Researcher: The target is a PRC-barrel domain-containing protein from a Chloroflexota bacterium.

Target sequence: MRPESAHLNEKIMVNGRIHLPSHQPASVEVQRGMKIVVTDGKEVGFVGGVVVNSHSDEVTCILLCHLPVTAVYRLIPIHLIARVEAETIYLNMQFDDLETLAAHSPI

Starting nanobody, numbered sequentially along the chain: QVKLEESGGGLVQAGRSLRLSCAASEHFSGLFFIGWFRQAPGKERESVAVIVIRNGTISYADSVKGRFTISRDNAKKTLYLQMNSLKPEDTAVYYCAAQLQDDVEELSWGQGTQVTVSS

Folding the sequences together gives this model.
């Protein structure tokens, strides 16, 4: 897969809707600044934005701005989101697994 | 883009204090975050202290907790970093950085101010 083709087919937005099949409602809004917690309830950061596939308009990842705040986002694929309640996103990940996520640096 | 201008850097002895200032061209209400980063010679730039504007969350690097305090004056559009109990490892160029609420792709950076802590 060519990196340039991937960039042309994806864009980063401040907000977006995600589809969580087992969630009620299944379509949920994700907004920049929402809290992100891992399986034991530890707050690990907040939403920095969402990655949208330009062809499907589907959100594929959310961007983690982790604590302590850095200039680097981590990409959380949608399938790792367990649920969204109010202003909090709950992940299907443990804290120690966050370092395995891909990184994205803003320009 | 936000224009950011740092001031207050200098040479200080270990154990002493220094206060940095950062003047911003935008009201803080339009920012997602604003904060202080630093880069020591031969090292990558690292976060020091950041305010997330939406919810007021303040984040500190572990190495500065209890010694550094971030604060702001909204009316003056000025960010501060009070640095107490300085150590030689705090020697770095300190940068003010901000991101607009609607800009996920770019950060605005100041020119930096040198802080040198002698033992």
């Amino acid at each position: 897969m060519r990196p340039e083709s991937a960039h042309l087919n994806e864009k980063i937005m401040v907000n977006g809707r995600i589809h969580l099949p087992s969630h009620q409602p299944a379509s949920v809004e994700v907004q920049r600044g929402m809290k992100i917690v891992v399986t034991d309830g530890k707050e690990v950061g907040f939403v920095g934005g969402v990655v949208v596939n330009s062809h499907s308009d589907e959100v594929t990842c959310i961007l983690l701005c982790h604590l302590p705040v850095t200039a680097v986002y981590r990409l959380i694929p949608i399938h790792l989101i367990a649920r969204v309640e109010a202003e909090t996103i709950y992940l299907n990940m443990q804290f120690d697994d966050l370092e395995t996520l891909a990184a994205h640096s803003p320009i | 883009q936000v224009k950011l201008e740092e001031s207050g850097g200098g040479l200080v002895q270990a154990g002493r204090s220094l206060r940095l200032s950062c003047a911003a061209s935008e009201h803080f209400s339009g920012l997602f975050f604003i904060g202080w980063f630093r880069q020591a010679p031969g090292k990558e730039r690292e976060s020091v202290a950041v305010i997330v504007i939406r919810n007021g969350t303040i984040s500190y690097a572990d190495s500065v907790k209890g010694r550094f305090t971030i604060s702001r004056d909204n009316a003056k559009k000025t960010l501060y970093l009070q640095m107490n109990s300085l150590k030689p490892e705090d020697t770095a160029v300190y940068y003010c950085a901000a991101q607009l609420q609607d800009d996920v792709e770019e950060l605005s950076w100041g020119q930096g101010t040198q802080v040198t802590v002698s033992s």

Modeller: All structures and binding effects here are computed, so they are plausible estimates rather than measurements.

Researcher: The first trial is G30S, in the binder's CDR1. What happens?

Modeller: Gly30 has no lasting contact with the target. The variant ranks level with the starting design, which remains the parent sequence. Serine finds no partner either, and the binder's Phe37 loses contact with target Thr70 at no apparent cost.

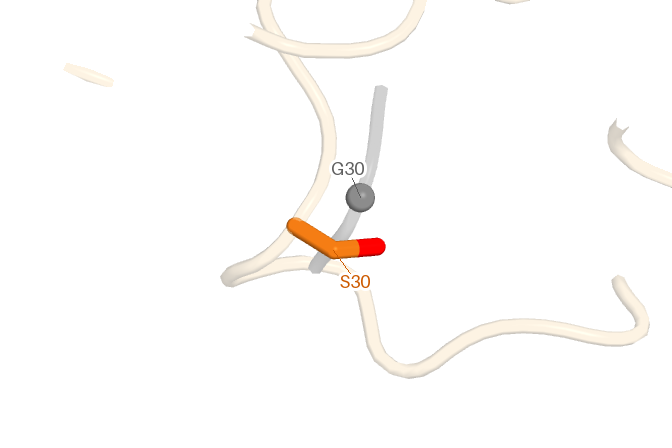
G30S, with the old side chain gray and the new one orange; target residues, blue in close-ups, are too distant to appear. In every panel, a dashed line is a polar contact in that particular model; the text goes by what most predictions agree on, which may be fewer bonds.

Researcher: What about V104I, in CDR3?

Modeller: Val104 rests against the target's Ile12, Val14 and Arg32. The ranking hardly moves, so valine stays. Isoleucine keeps Ile12 and Val14 and trades Arg32 for target Met13 and Tyr73, suggesting that this largely hydrophobic patch accepts either branched side chain.

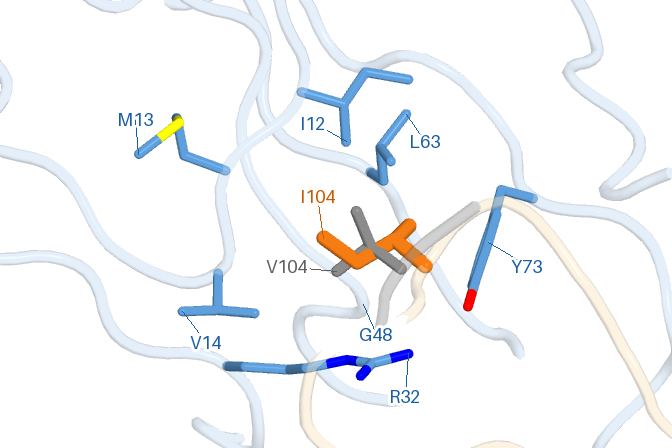
V104I among target Ile12, Met13, Val14, Arg32 and Tyr73.

Researcher: And L107Q, further along CDR3?

Modeller: Leu107 lies against target Ala71. The variant scores about the same and is set aside. Glutamine only grazes the target's Ala71 and Ile107, so the leucine contact probably contributes little.

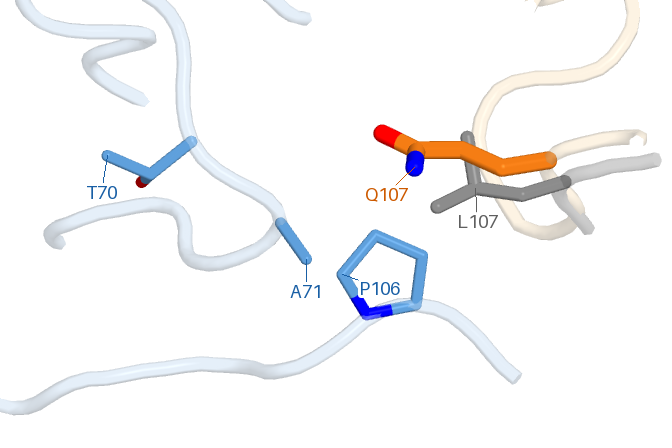
L107Q near target Thr70, Ala71 and Pro106.

Researcher: What does F32V do in CDR1?

Modeller: The binder's Phe32 meets the target's Arg32, Gly33 and Phe46. With valine, the modelled interface improves greatly, and this becomes the parent sequence. Val32 keeps Arg32 and Phe46, while binder Phe33, Phe37 and Val52 gain contacts with target Phe46, Val69 and Leu67, respectively. Removing the bulky ring may let the binder settle onto this hydrophobic surface, outweighing the hydrogen bonds its Ser47 and Ser59 lose to the Val69 backbone.

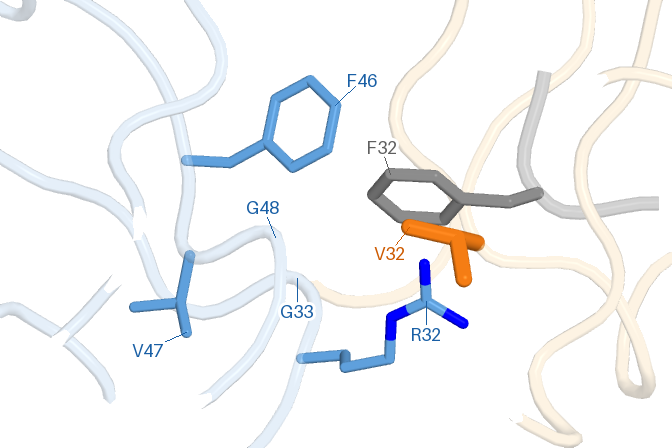
F32V beside target Arg32, Gly33 and Phe46.

Researcher: How does R54Y+Q99T fare?

Modeller: In CDR2, Arg54 forms a salt bridge with target Glu87, hydrogen-bonds to Gln31 and lies along Gly33 and Met34. In CDR3, Gln99 hydrogen-bonds to target Arg32. The pair ranks far worse and is dropped. The binder cannot be placed reliably, so its new contacts are unknown. Tyrosine lacks arginine's charge and threonine lacks glutamine's reach, and either loss could be responsible.

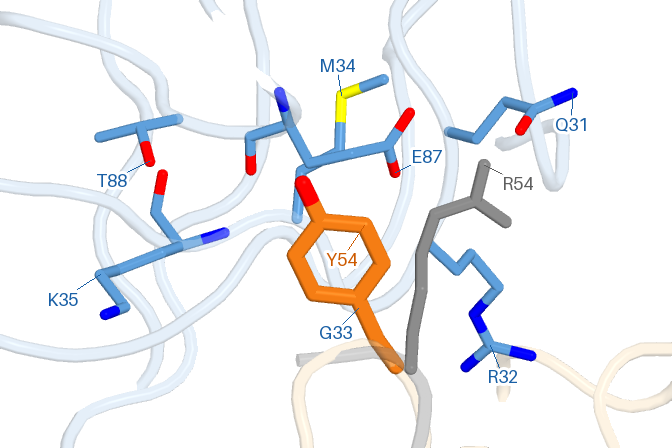
R54Y, with the variant overlaid on the earlier pose, near target Gln31, Gly33, Met34 and Glu87.

Researcher: What about T57V, in CDR2?

Modeller: Thr57 hydrogen-bonds to target Glu43 and touches Leu67. This variant is expected to be a much weaker binder, so threonine stays. Valine still meets Glu43 but has no hydroxyl to offer the carboxylate, a likely reason for the drop. The binder's Asn55 also loses its hold on the target's Gly33 backbone and Lys35.

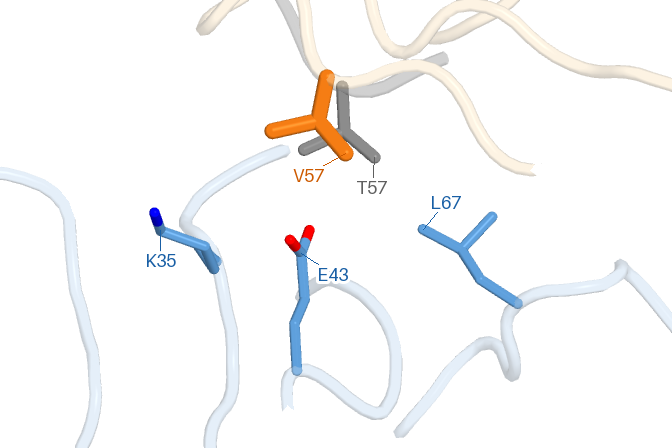
T57V with target Lys35, Glu43 and Leu67.

Researcher: And nearby S59G?

Modeller: Ser59 sits against target Leu67. The modelled interface deteriorates, and serine is retained. Glycine merely brushes target Pro68, and binder Asn55 again loses its contacts. Removing the side chain may both cost packing and loosen CDR2.

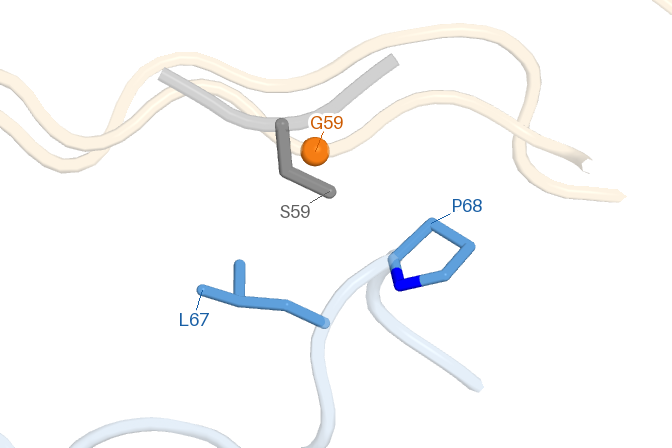
S59G beside target Leu67 and Pro68.

Researcher: What comes of Q101R+D102W, in CDR3?

Modeller: The backbone of Gln101 hydrogen-bonds to target Arg32, while Asp102 skims Val14 and Arg32. The variant scores far below the parent sequence and is discarded. Both new residues make only glancing contact, and that backbone bond disappears. Adding a positive charge and removing a negative one near Arg32 may be unfavorable, though the substitutions' effects cannot be separated.

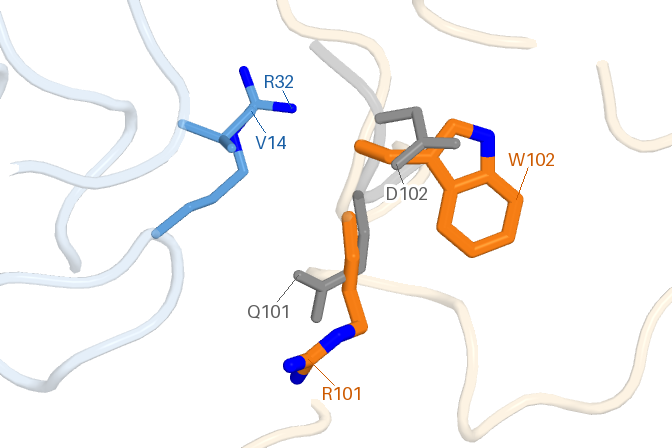
Q101R+D102W near target Val14 and Arg32.

Researcher: Does E105G, in the same loop, change anything?

Modeller: Glu105 has no persistent partner on the target. The ranking is essentially unchanged, and the parent sequence stands. Glycine has no partner either, so the glutamate appears dispensable.

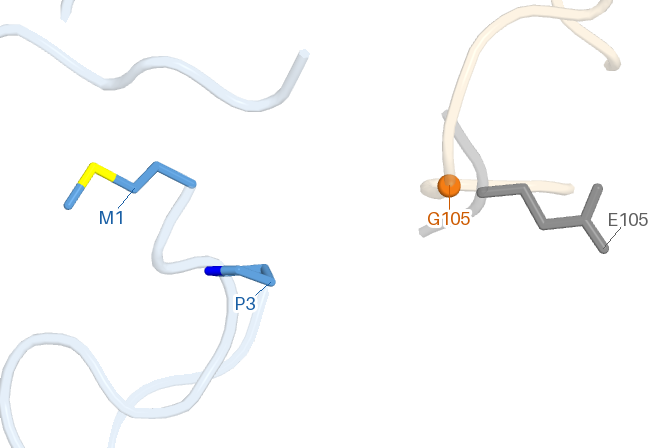
E105G with target Met1 and Pro3.

Researcher: How about D102L?

Modeller: Asp102 only just reaches the target's Val14 and Arg32. Leucine scores on a par with it and is not adopted. It makes no stable contact, while target Arg32 loses a hydrogen bond to binder Gln99 and gains one to the binder's Val104 backbone. Losing this negative charge alone seems tolerable.

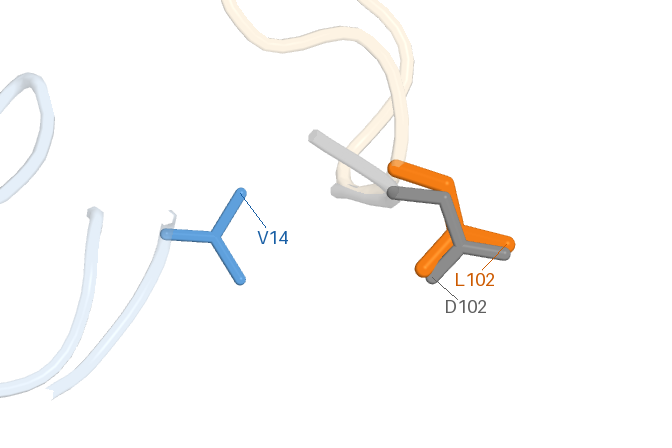
D102L near target Val14.

Researcher: What happens with F33L+E105L, spanning CDR1 and CDR3?

Modeller: Phe33 leans on target Phe46, and Glu105 still lacks a partner. Together the substitutions rank better, giving a new parent sequence. Leu33 keeps the Phe46 contact, while Leu105 nestles against target Tyr73 and Pro106 and hydrogen-bonds to Tyr73 through its backbone. The added nonpolar packing is a plausible explanation, but neither substitution is tested alone.

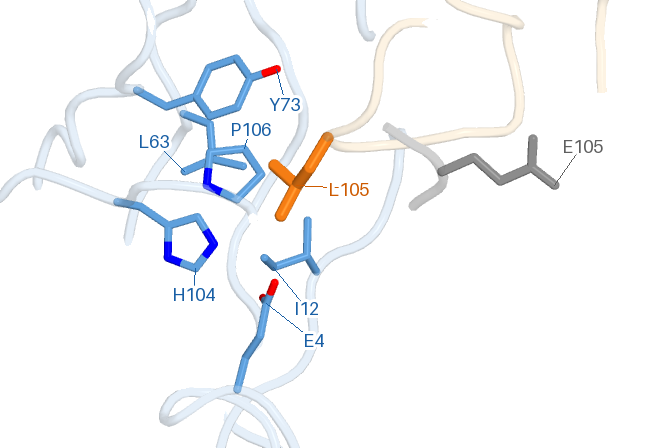
E105L, with the old binder overlaid on the new pose, near target Leu63, Tyr73 and Pro106.

Researcher: And L107W, in CDR3?

Modeller: In the current parent sequence, Leu107 makes no consistent target contact. The variant is expected to be a stronger binder and is carried forward. Trp107 reaches target Val69, its large ring probably spanning a gap that leucine cannot. Binder Gln101 also gains a hydrogen bond to the target's Arg32 backbone, and binder Val104 meets target Val14, although Leu105 gives up its backbone bond.

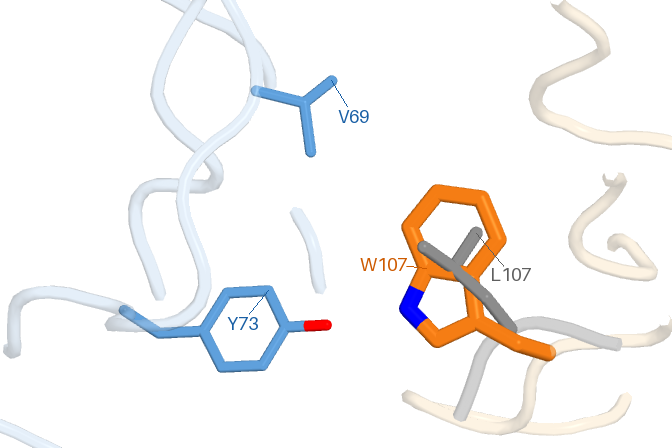
L107W with target Val69 and Tyr73.

Researcher: What does L100Y do in that loop?

Modeller: Leu100 hydrogen-bonds to target Arg32 through its backbone. The two designs rank about equally, so leucine remains. Tyrosine makes the same bond, which presumably depends little on the side chain.

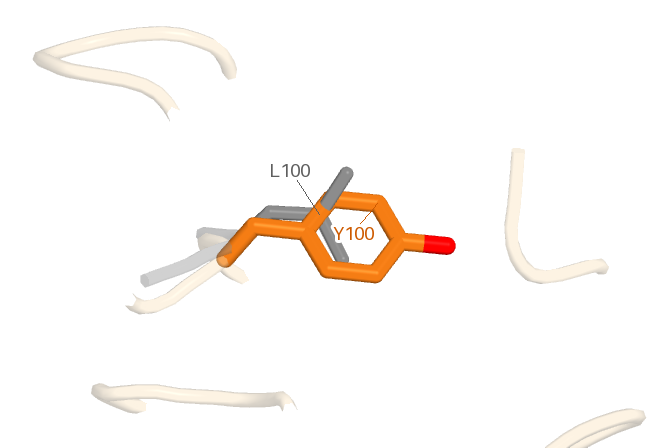
L100Y, with no target residue close enough to show.

Researcher: How does V32T+L100W compare?

Modeller: The binder's Val32 rests on target Arg32, which also bonds to the Leu100 backbone. This pair scores below the parent sequence and is not kept. Thr32 hydrogen-bonds to Arg32 and touches target Phe46, and Trp100 preserves the backbone bond. However, binder Gln101 loses its own backbone bond to Arg32, and binder Asn55 leaves target Lys35. Those losses may outweigh the gains, with either substitution a possible cause.

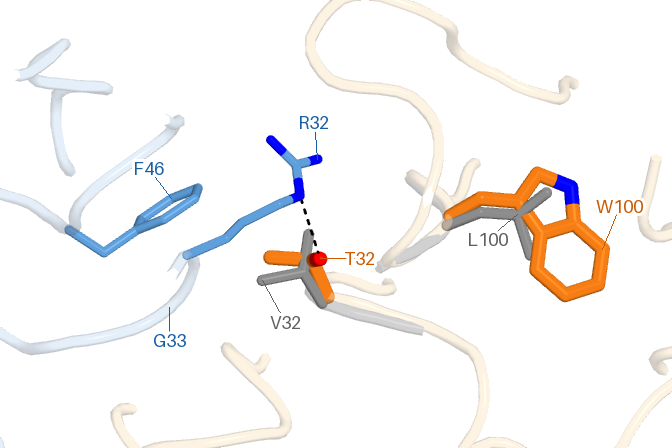
V32T+L100W with target Arg32, Gly33 and Phe46.

Researcher: What about E106A, in CDR3?

Modeller: Glu106 has no regular contact with the target. The modelled interface is effectively unchanged, and glutamate stays. Alanine also engages nothing, which probably explains the indifference.

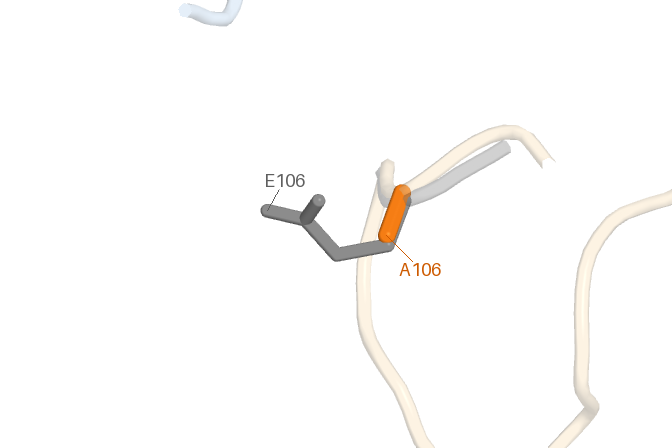
E106A, with no target residue near enough to draw.

Researcher: And V32W, in CDR1?

Modeller: Val32 contacts target Arg32. Tryptophan ranks worse, so valine is retained. Trp32 touches the target's Arg32, Gly33 and Cys65 and hydrogen-bonds to Tyr73. Yet binder Leu33 shifts from target Phe46 to Val69, and binder Phe37 and Ser47 lose their packing against Val69. As with phenylalanine, a large ring here seems to disturb how the surrounding surface fits.

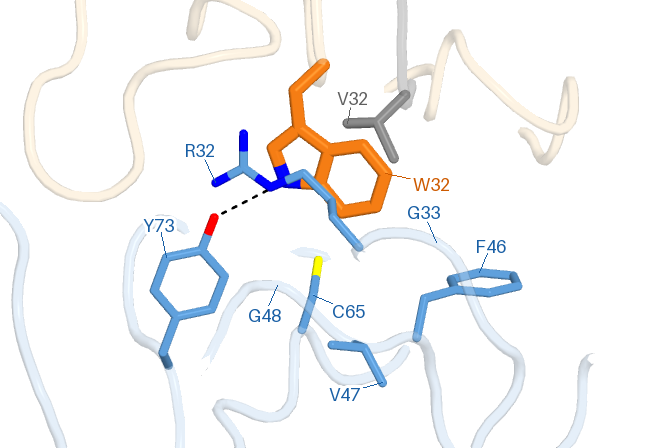
V32W among target Arg32, Gly33, Phe46, Cys65 and Tyr73.

Researcher: Which design comes out best overall?

Modeller: The one carrying F32V+F33L+E105L+L107W. It ranks far better than the start, and its interface is predicted with confidence.

Final sequence: QVKLEESGGGLVQAGRSLRLSCAASEHFSGLVLIGWFRQAPGKERESVAVIVIRNGTISYADSVKGRFTISRDNAKKTLYLQMNSLKPEDTAVYYCAAQLQDDVLEWSWGQGTQVTVSS

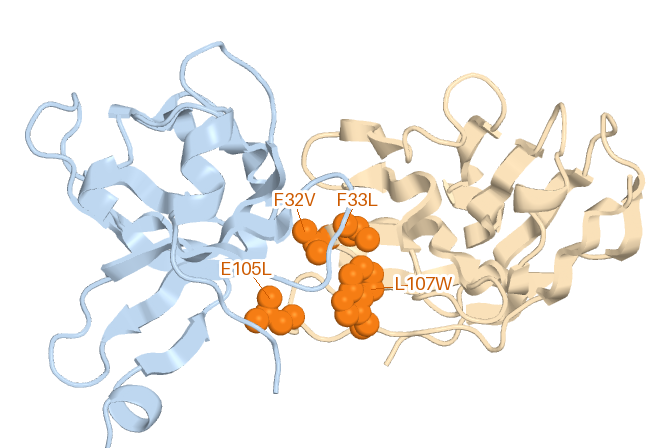
The final complex, with the target pale blue, the binder pale orange and the side chains of F32V+F33L+E105L+L107W as orange spheres.

Researcher: So what does this target want from a binder?

Modeller: The predictions favor well-fitted hydrophobic packing alongside specific polar bonds. The binder's Leu33 and Val52 cover target Phe46, and its Phe37, Ser47, Val50 and large Trp107 gather around target Val69. Aliphatic side chains suit binder position 104, against target Ile12, Met13 and Val14, and position 105, against target Leu63 and Tyr73. At binder position 32, small, nonpolar valine does best among the residues tried.

They also favor keeping the binder's positively charged Arg54 for target Glu87 and Gln31, its Thr57 hydroxyl for Glu43, and its Asn55 amide for the Gly33 backbone. Target Arg32 is held by binder Gln99 and the backbones of Leu100 and Gln101.

On the binder, the predictions argue against aromatic bulk at 32, losing the hydroxyl at 57, glycine at 59, and the pairs R54Y+Q99T, Q101R+D102W and V32T+L100W. The single substitutions tried at 30, 100, 102 and 106, whose side chains scarcely engage the target, make little predicted difference.